# Mutations in a minibinder against a Chloroflexota cyclic nucleotide-binding domain

The target was a cyclic nucleotide-binding domain-containing protein from a Chloroflexota bacterium.

Target sequence: MPDPKVDRLAQVPLFAKCSKRDLEFLASRVDEVSLKPGHTLIREGQPTDSFFILMTGNVQVTRAGKPAARLGPGEFVGEIGMLDRGPATATVIADGPVNAMVLSHTQFSDAIRGNPSLALPVMAAMAERLRANALA

Starting minibinder sequence: MTKEELKEESRRLLRGLIPLIKEVLNDFSPEEKKEVVKIIKKVKKDFFEEHGDKYKEELKEEKEELDEFLKKLKK

Backbone model:
Amino acid sequence: MPDPKVDRLAQVPLFAKCSKRDLEFLASRVDEVSLKPGHTLIREGQPTDSFFILMTGNVQVTRAGKPAARLGPGEFVGEIGMLDRGPATATVIADGPVNAMVLSHTQFSDAIRGNPSLALPVMAAMAERLRANALA
Amino acid sequence: MTKEELKEESRRLLRGLIPLIKEVLNDFSPEEKKEVVKIIKKVKKDFFEEHGDKYKEELKEEKEELDEFLKKLKK
């Protein structure tokens, strides 16, 4: 029978270039979570050990108590602290019900090494964040 | 965000971006390397050249590392 987790991963734009075999590998390495409205995914200033990829629903991102972004399916959070092992740069709260894939630092590293193309969307998001910081 | 907070976040972004590029670059196809070149050029243009004057001196080393990647990728 098809693995439903593999099928859901196949629909995520981040994984658009992944083969079926790569998706099966990712499905074995990532956790899926269902989050209630108002749940805090990431708290600013706390250690970052989770990278979240949004599957359904939206999240509100705040920094220093101010709204910074609203993100939806196919987008991700936690990349800065994941990459530098530093404290979270923003608070991320479920804006309604959310389903997400969650990766630890080890799972994230394994995913990138197994599928280097996954680094491209992460790099692009970081570049856009740099642009936004320069305009601020 | 304060000016100092924006500088620190930008430093962290660059310090995360550079090792990420280094980790995957040798495994990338020519097409993927072109995408990395576009991303680096976007950072240089949009952050350092057009909008990031207030951070230029503090992030000079990070800019130089990106320039080194462009040299490697032009081969």

All structures and outcomes described here were computed predictions, not measurements.

## Asparagine in place of Pro19

Per the model, asparagine in place of the binder's Pro19 probably enhanced recognition of the target. Neither residue made a lasting contact with the target, so contacts did not explain the gain. Position 19 lay within the first helix, and replacing proline, which cannot donate a backbone hydrogen bond, may have steadied that helix. This variant became the incumbent, the design on which further mutations were made.

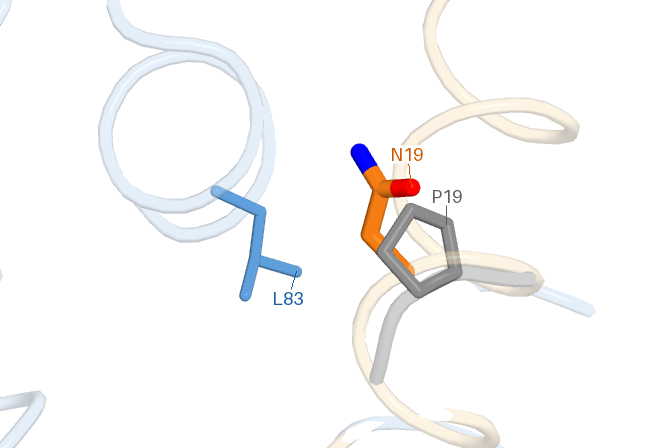
Asparagine in place of Pro19, shown with target Leu83, with the old side chain gray, the new one orange and the target blue. Here and below, any dashes link polar atoms that lie close in one sampled model; the text follows the consensus of the predictions, so the two can differ.

## Phenylalanine in place of Leu20, threonine in place of Val24

With phenylalanine in place of Leu20 and threonine in place of Val24, predicted binding weakened, and the incumbent stood. In the first helix, Phe20 kept leucine's contacts with target Leu83, Ala119, Val122 and Met123 and added Ile112. Thr24 held on to target Ala119 but lost Pro116. Binder Glu23 also lost its salt bridge to target Arg113, and binder Glu32 its hydrogen bond to target Ser117. Either a bulky ring or a polar hydroxyl may have fitted this nonpolar patch poorly.

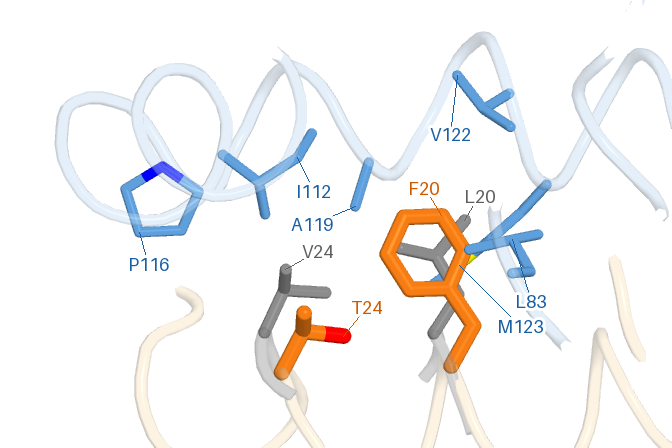
Phenylalanine in place of Leu20 and threonine in place of Val24, with target Leu83, Ile112, Pro116, Ala119, Val122 and Met123.

## Serine in place of Asp27

Serine in place of Asp27 kept the binder's computed affinity about the same and was not adopted. The aspartate, late in the first helix, had rested against target Pro116, which the smaller serine only grazed. That contact apparently contributed little.

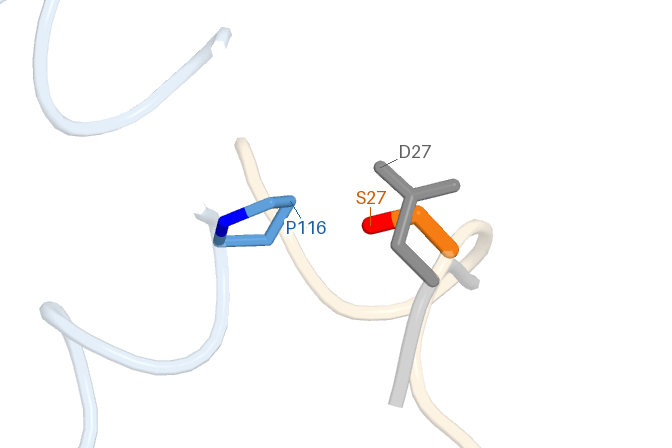
Serine in place of Asp27, with target Pro116.

## Isoleucine in place of Leu14

According to the model, isoleucine in place of Leu14 probably left recognition intact. Both isomers reached from the first helix to target Leu130, suggesting that this hydrophobic contact tolerated a change in branching. The incumbent kept leucine.

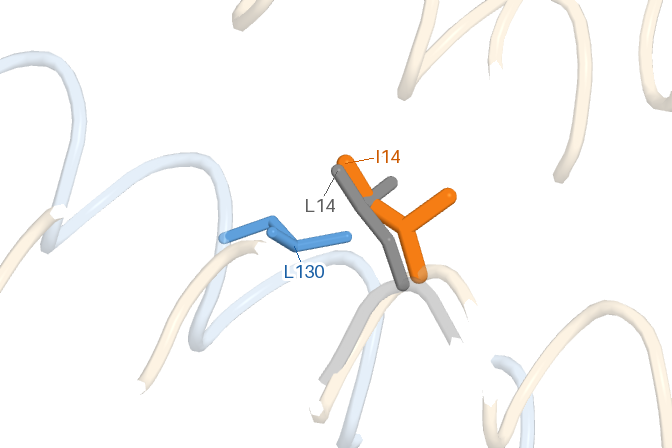
Isoleucine in place of Leu14, with target Leu130.

## Aspartate in place of Glu9, alanine in place of Phe47

With aspartate in place of Glu9 and alanine in place of Phe47, modelled binding held steady. In the first helix, Asp9 preserved the salt bridge to target Arg63 and the hydrogen bond to Asn133, but no longer reached Thr89. In the second, Phe47 had covered target Leu130 and Ala134, whereas alanine scarcely met Leu130. New hydrogen bonds from binder Lys54 to the backbone of target Ala134 and Ala136 may have offset the lost ring. Neither mutation was kept.

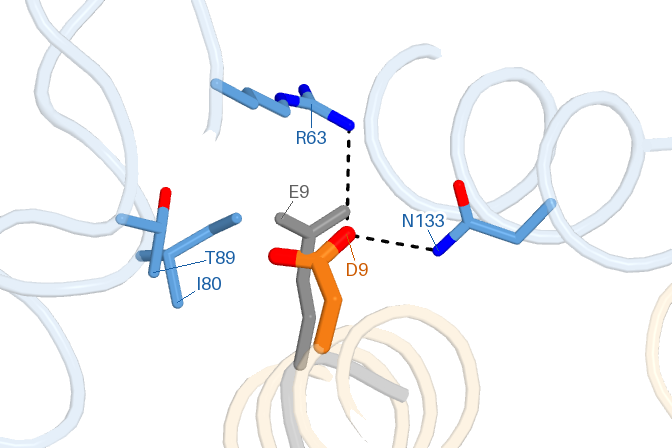
Aspartate in place of Glu9, with target Arg63, Ile80, Thr89 and Asn133.

## Asparagine in place of Glu9, methionine in place of Leu14

Together, asparagine in place of Glu9 and methionine in place of Leu14 left predicted affinity essentially unchanged. The neutral Asn9 gave up the salt bridge to target Arg63 and the contact with Thr89, but still hydrogen-bonded to Asn133. Methionine took over leucine's contact with target Leu130, and binder Lys54 gained a hydrogen bond to the backbone of target Ala136. The charge at position 9 thus seemed dispensable. The incumbent remained.

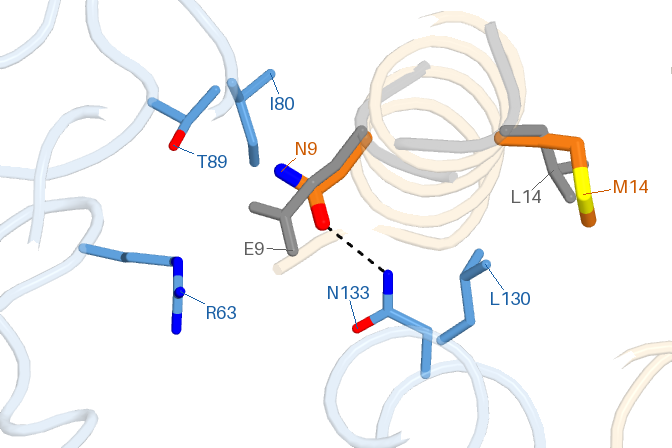
Asparagine in place of Glu9 and methionine in place of Leu14, with target Arg63, Ile80, Thr89, Leu130 and Asn133.

## Phenylalanine in place of Glu32, glutamine in place of Asp46

Per the model, phenylalanine in place of Glu32 and glutamine in place of Asp46, both in the second helix, probably preserved recognition. Glu32 had hydrogen-bonded to target Ser117 and touched Leu120, while the ring lay against both and against Pro116. Gln46 stayed beside target Arg131 without aspartate's salt bridge.

Binder Asn19 gained a hydrogen bond to the backbone of target Leu83, but binder Val24 lost target Ala119, and binder Phe28 lost target Pro116 and Leu120. The new ring may therefore have merely replaced existing packing. The variant was set aside.

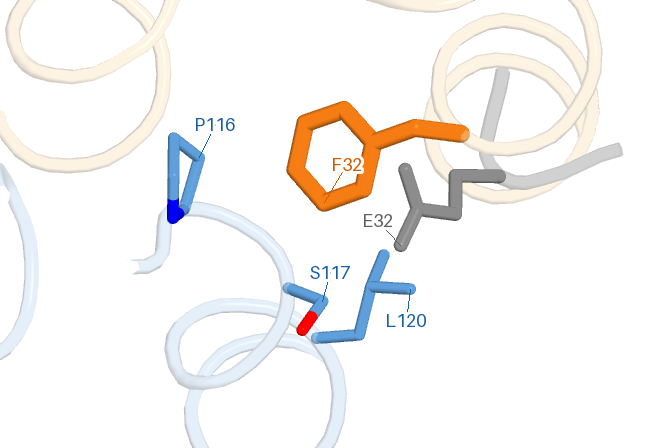
Phenylalanine in place of Glu32, with target Pro116, Ser117 and Leu120.

## Aspartate in place of Glu23, glutamate in place of Asp46

With aspartate in place of Glu23 and glutamate in place of Asp46, binding was expected to stay level, and the incumbent was retained. The shorter Asp23, in the first helix, lost the salt bridge to target Arg113. The longer Glu46 touched target Arg131 but no longer paired with its charge. Neither bridge appeared essential, as is common where water competes for charged groups.

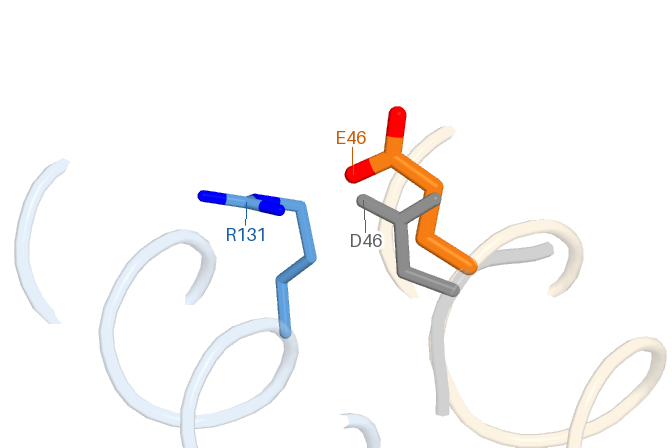
Glutamate in place of Asp46, with target Arg131.

## Serine in place of Asn19

Serine in place of the binder's Asn19 made no appreciable difference to computed affinity. Like asparagine, it had no persistent partner on the target. This supported the inference that the earlier gain came from removing proline rather than from the amide itself. Asn19 stayed.

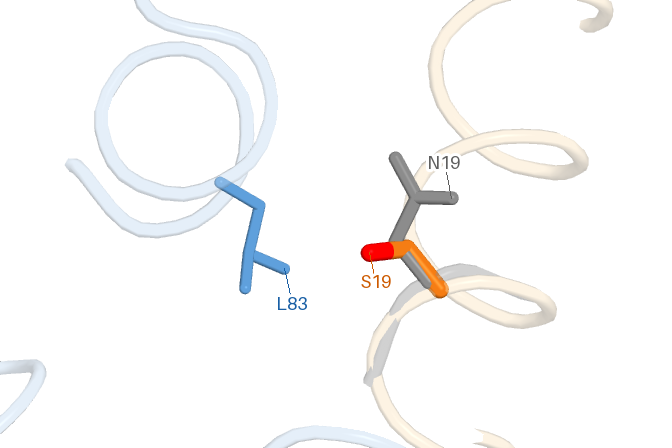
Serine in place of Asn19, with target Leu83.

## Threonine in place of Glu9

The model indicated that threonine in place of Glu9 probably left recognition intact. Threonine only brushed target Ile80 and Asn133, giving up glutamate's salt bridge to Arg63, hydrogen bond to Asn133 and contact with Thr89. As a lone mutation, it gave more direct evidence that these interactions added little net benefit to this incumbent, which kept Glu9.

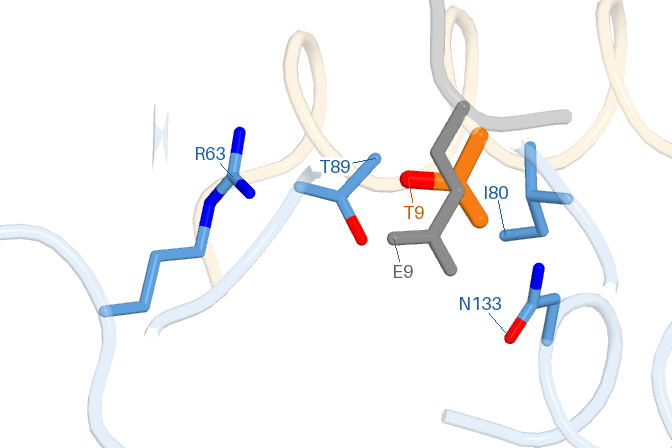
Threonine in place of Glu9, with target Arg63, Ile80, Thr89 and Asn133.

## Arginine in place of Leu17, serine in place of Phe47

With arginine in place of Leu17 and serine in place of Phe47, predicted binding weakened sharply, and the variant was discarded. Leu17, in the first helix, had lain against target Met123, whereas arginine met Met126 and Ala127. Ser47 lost the ring's contacts with target Leu130 and Ala134. Binder Met1 and Glu9 also lost their interactions with target Arg63, and binder Leu6 left target Ala136, although new contacts formed at target Leu83 and Asp84.

Because alanine had been tolerated at position 47, a plausible cause was the burial of arginine's charge among nonpolar residues. Neither mutation was tested alone, however, and serine may have contributed.

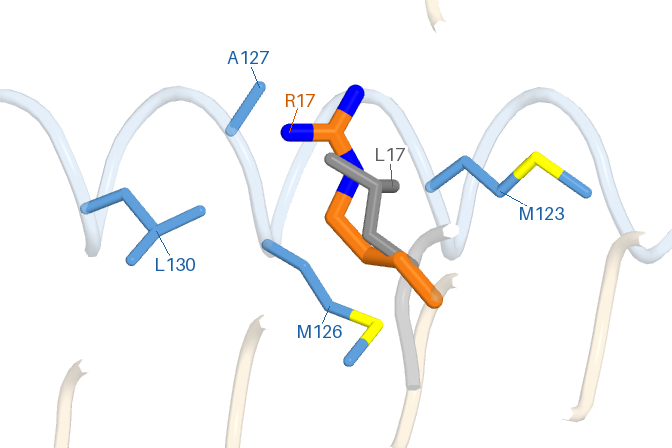
Arginine in place of Leu17, with target Met123, Met126, Ala127 and Leu130.

## Asparagine in place of Ser10, alanine in place of Glu23

Asparagine in place of Ser10 and alanine in place of Glu23 together raised the binder's predicted affinity. Asn10, in the first helix, kept serine's hydrogen bond to target Asn133 and added packing against that residue and Leu130. Ala23 gave up the salt bridge to target Arg113, while nearby binder Leu20 gained target Ile112. Target Arg63 lost its interactions with binder Met1 and Glu9, and target Ala136 its contact with binder Leu6.

The amide's fuller fit, alanine's preference for helices, or both could have accounted for the gain. Both mutations joined Asn19 in the new incumbent.

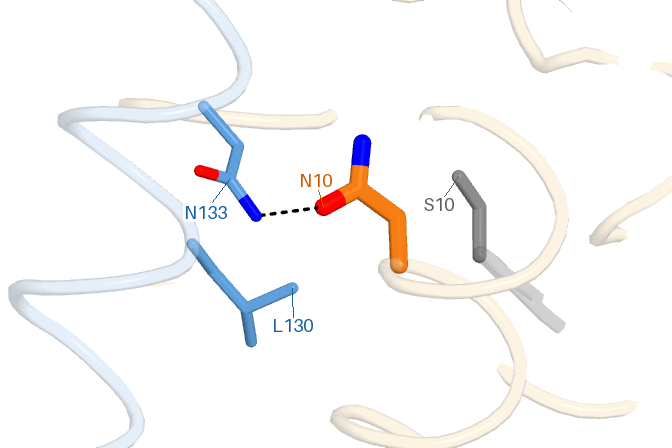
Asparagine in place of Ser10, with target Leu130 and Asn133.

## Phenylalanine in place of Tyr55

Per the model, phenylalanine in place of Tyr55 probably impaired recognition, so tyrosine stayed. Neither ring, in the second helix, engaged the target consistently. Binder Leu13 gained target Met126 and binder Leu20 lost target Ile112, but direct contacts did not explain why removing the hydroxyl mattered.

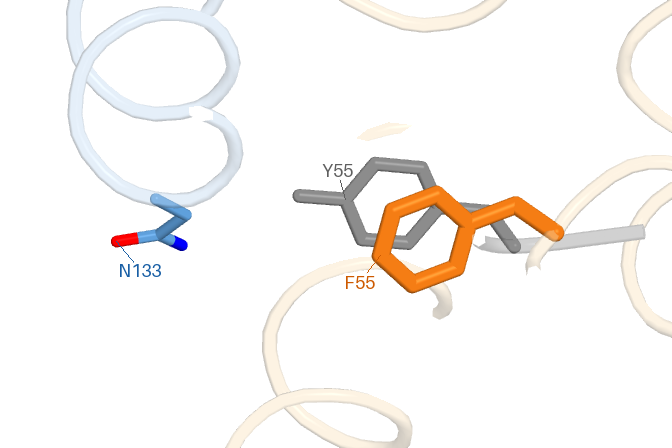
Phenylalanine in place of Tyr55, with target Asn133.

## Tryptophan in place of Glu9, valine in place of Arg12

With tryptophan in place of Glu9 and valine in place of Arg12, computed binding weakened. In this incumbent, Glu9 touched target Ile80, formed a salt bridge with Arg129 and hydrogen-bonded to Asn133. Tryptophan simply leaned on target Arg63 and Ile80. One helical turn along, binder Arg12 had stretched across target Ile80, Asp84 and Gly86, pairing with the Asp84 charge and hydrogen-bonding to the Pro87 backbone. Valine met only target Ile80 and Thr89.

The earlier tolerance at position 9 pointed to the lost arginine, although tryptophan's bulk or the loss of the bridge to target Arg129 could also have mattered. Neither mutation was carried forward.

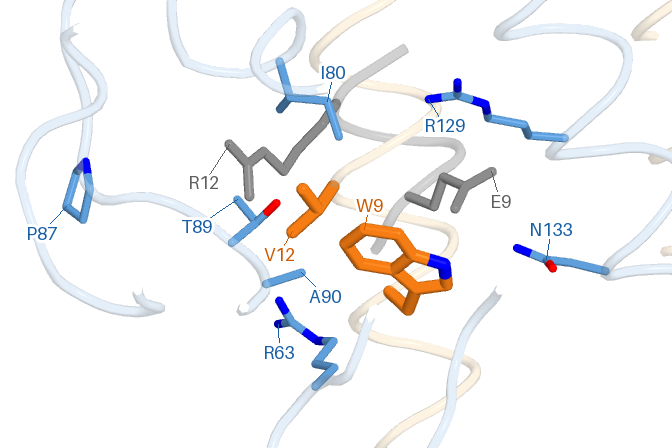
Tryptophan in place of Glu9 and valine in place of Arg12, with target Arg63, Ile80, Pro87, Thr89, Arg129 and Asn133.

## Isoleucine in place of Leu13

The effect of isoleucine in place of Leu13 was to lower modelled affinity, and the incumbent stood. Isoleucine kept leucine's contacts with target Ile80, Arg129 and Leu130 and added Met126. Binder Glu9 regained its bridge to target Arg63, but binder Asn10 lost its packing against target Asn133, and binder Leu20 exchanged target Ile112 for Leu83. Branching next to the backbone may have shifted how the first helix was seated.

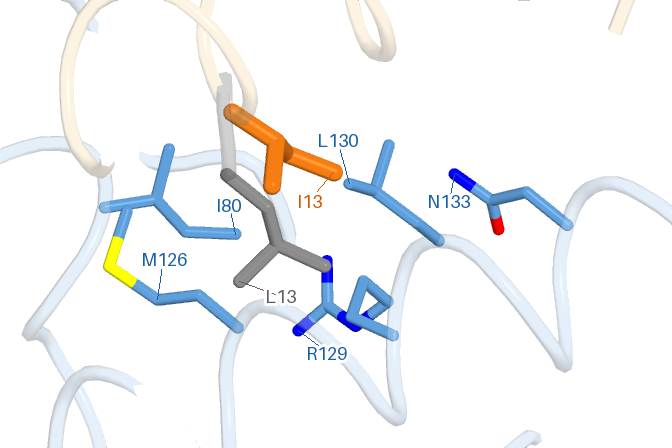
Isoleucine in place of Leu13, with target Ile80, Met126, Arg129, Leu130 and Asn133.

## Isoleucine in place of Leu20

In the model, isoleucine in place of Leu20 probably left recognition intact. It retained target Ile112, Ala119 and Met123, lost Val122, and reached Phe108 and Met126. Binder Asn10 and Leu17 gained interactions, while binder Val24 moved from target Ala119 to Ile112 and binder Phe28 lost target Pro116 and Leu120. Packing seemed to have been redistributed without net benefit, and leucine was kept.

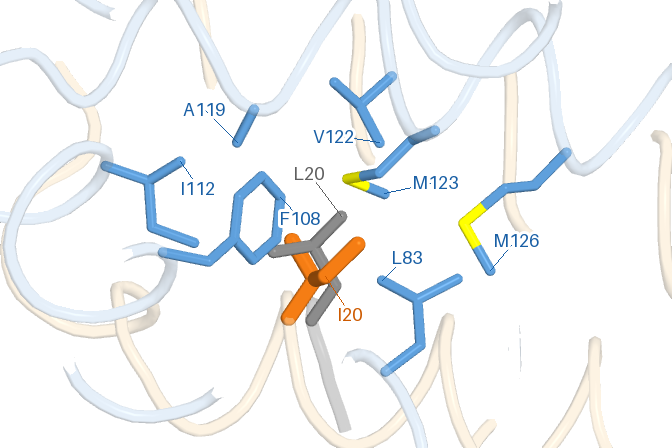
Isoleucine in place of Leu20, with target Leu83, Phe108, Ile112, Ala119, Val122, Met123 and Met126.

## The mutations carried forward

The best design overall carried asparagine in place of Ser10, asparagine in place of Pro19 and alanine in place of Glu23. It was predicted to bind better than the starting design, and its interface was modelled with confidence.

Final minibinder sequence: MTKEELKEENRRLLRGLINLIKAVLNDFSPEEKKEVVKIIKKVKKDFFEEHGDKYKEELKEEKEELDEFLKKLKK

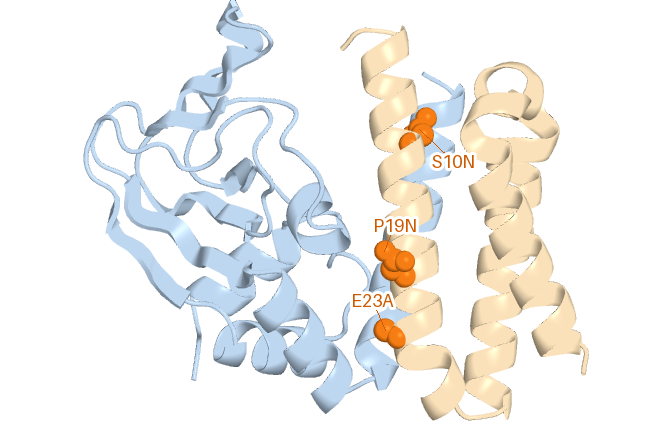
The whole final complex, with the target pale blue, the binder pale orange and the side chains that differ from the start as orange spheres.

## What the predictions favored

The predictions favored a nonpolar binder face laid against the target's helical surface around Leu120, Met123 and Leu130. The first helix supplied Leu13, Leu14, Leu17, Leu20, Ile21 and Val24, the loop Phe28, and the second helix Ile39, Val43 and Phe47, although positions 21, 28, 39 and 43 were never varied. Leucine was preferred over isoleucine at 13, whereas 14 and 20 accepted either.

At the polar edge, the favored design had Asn10 against target Leu130 and Asn133, introduced together with Ala23, and kept Arg12 paired with target Asp84. Salt bridges from binder positions 9, 23 and 46 appeared expendable. Away from direct contact, asparagine or serine was preferred to proline at 19, and tyrosine to phenylalanine at 55.

The predictions most strongly disfavored arginine at 17 combined with serine at 47. They also argued against phenylalanine at 20 with threonine at 24, and against tryptophan at 9 with valine at 12, though in none of these pairs was either mutation isolated as the cause.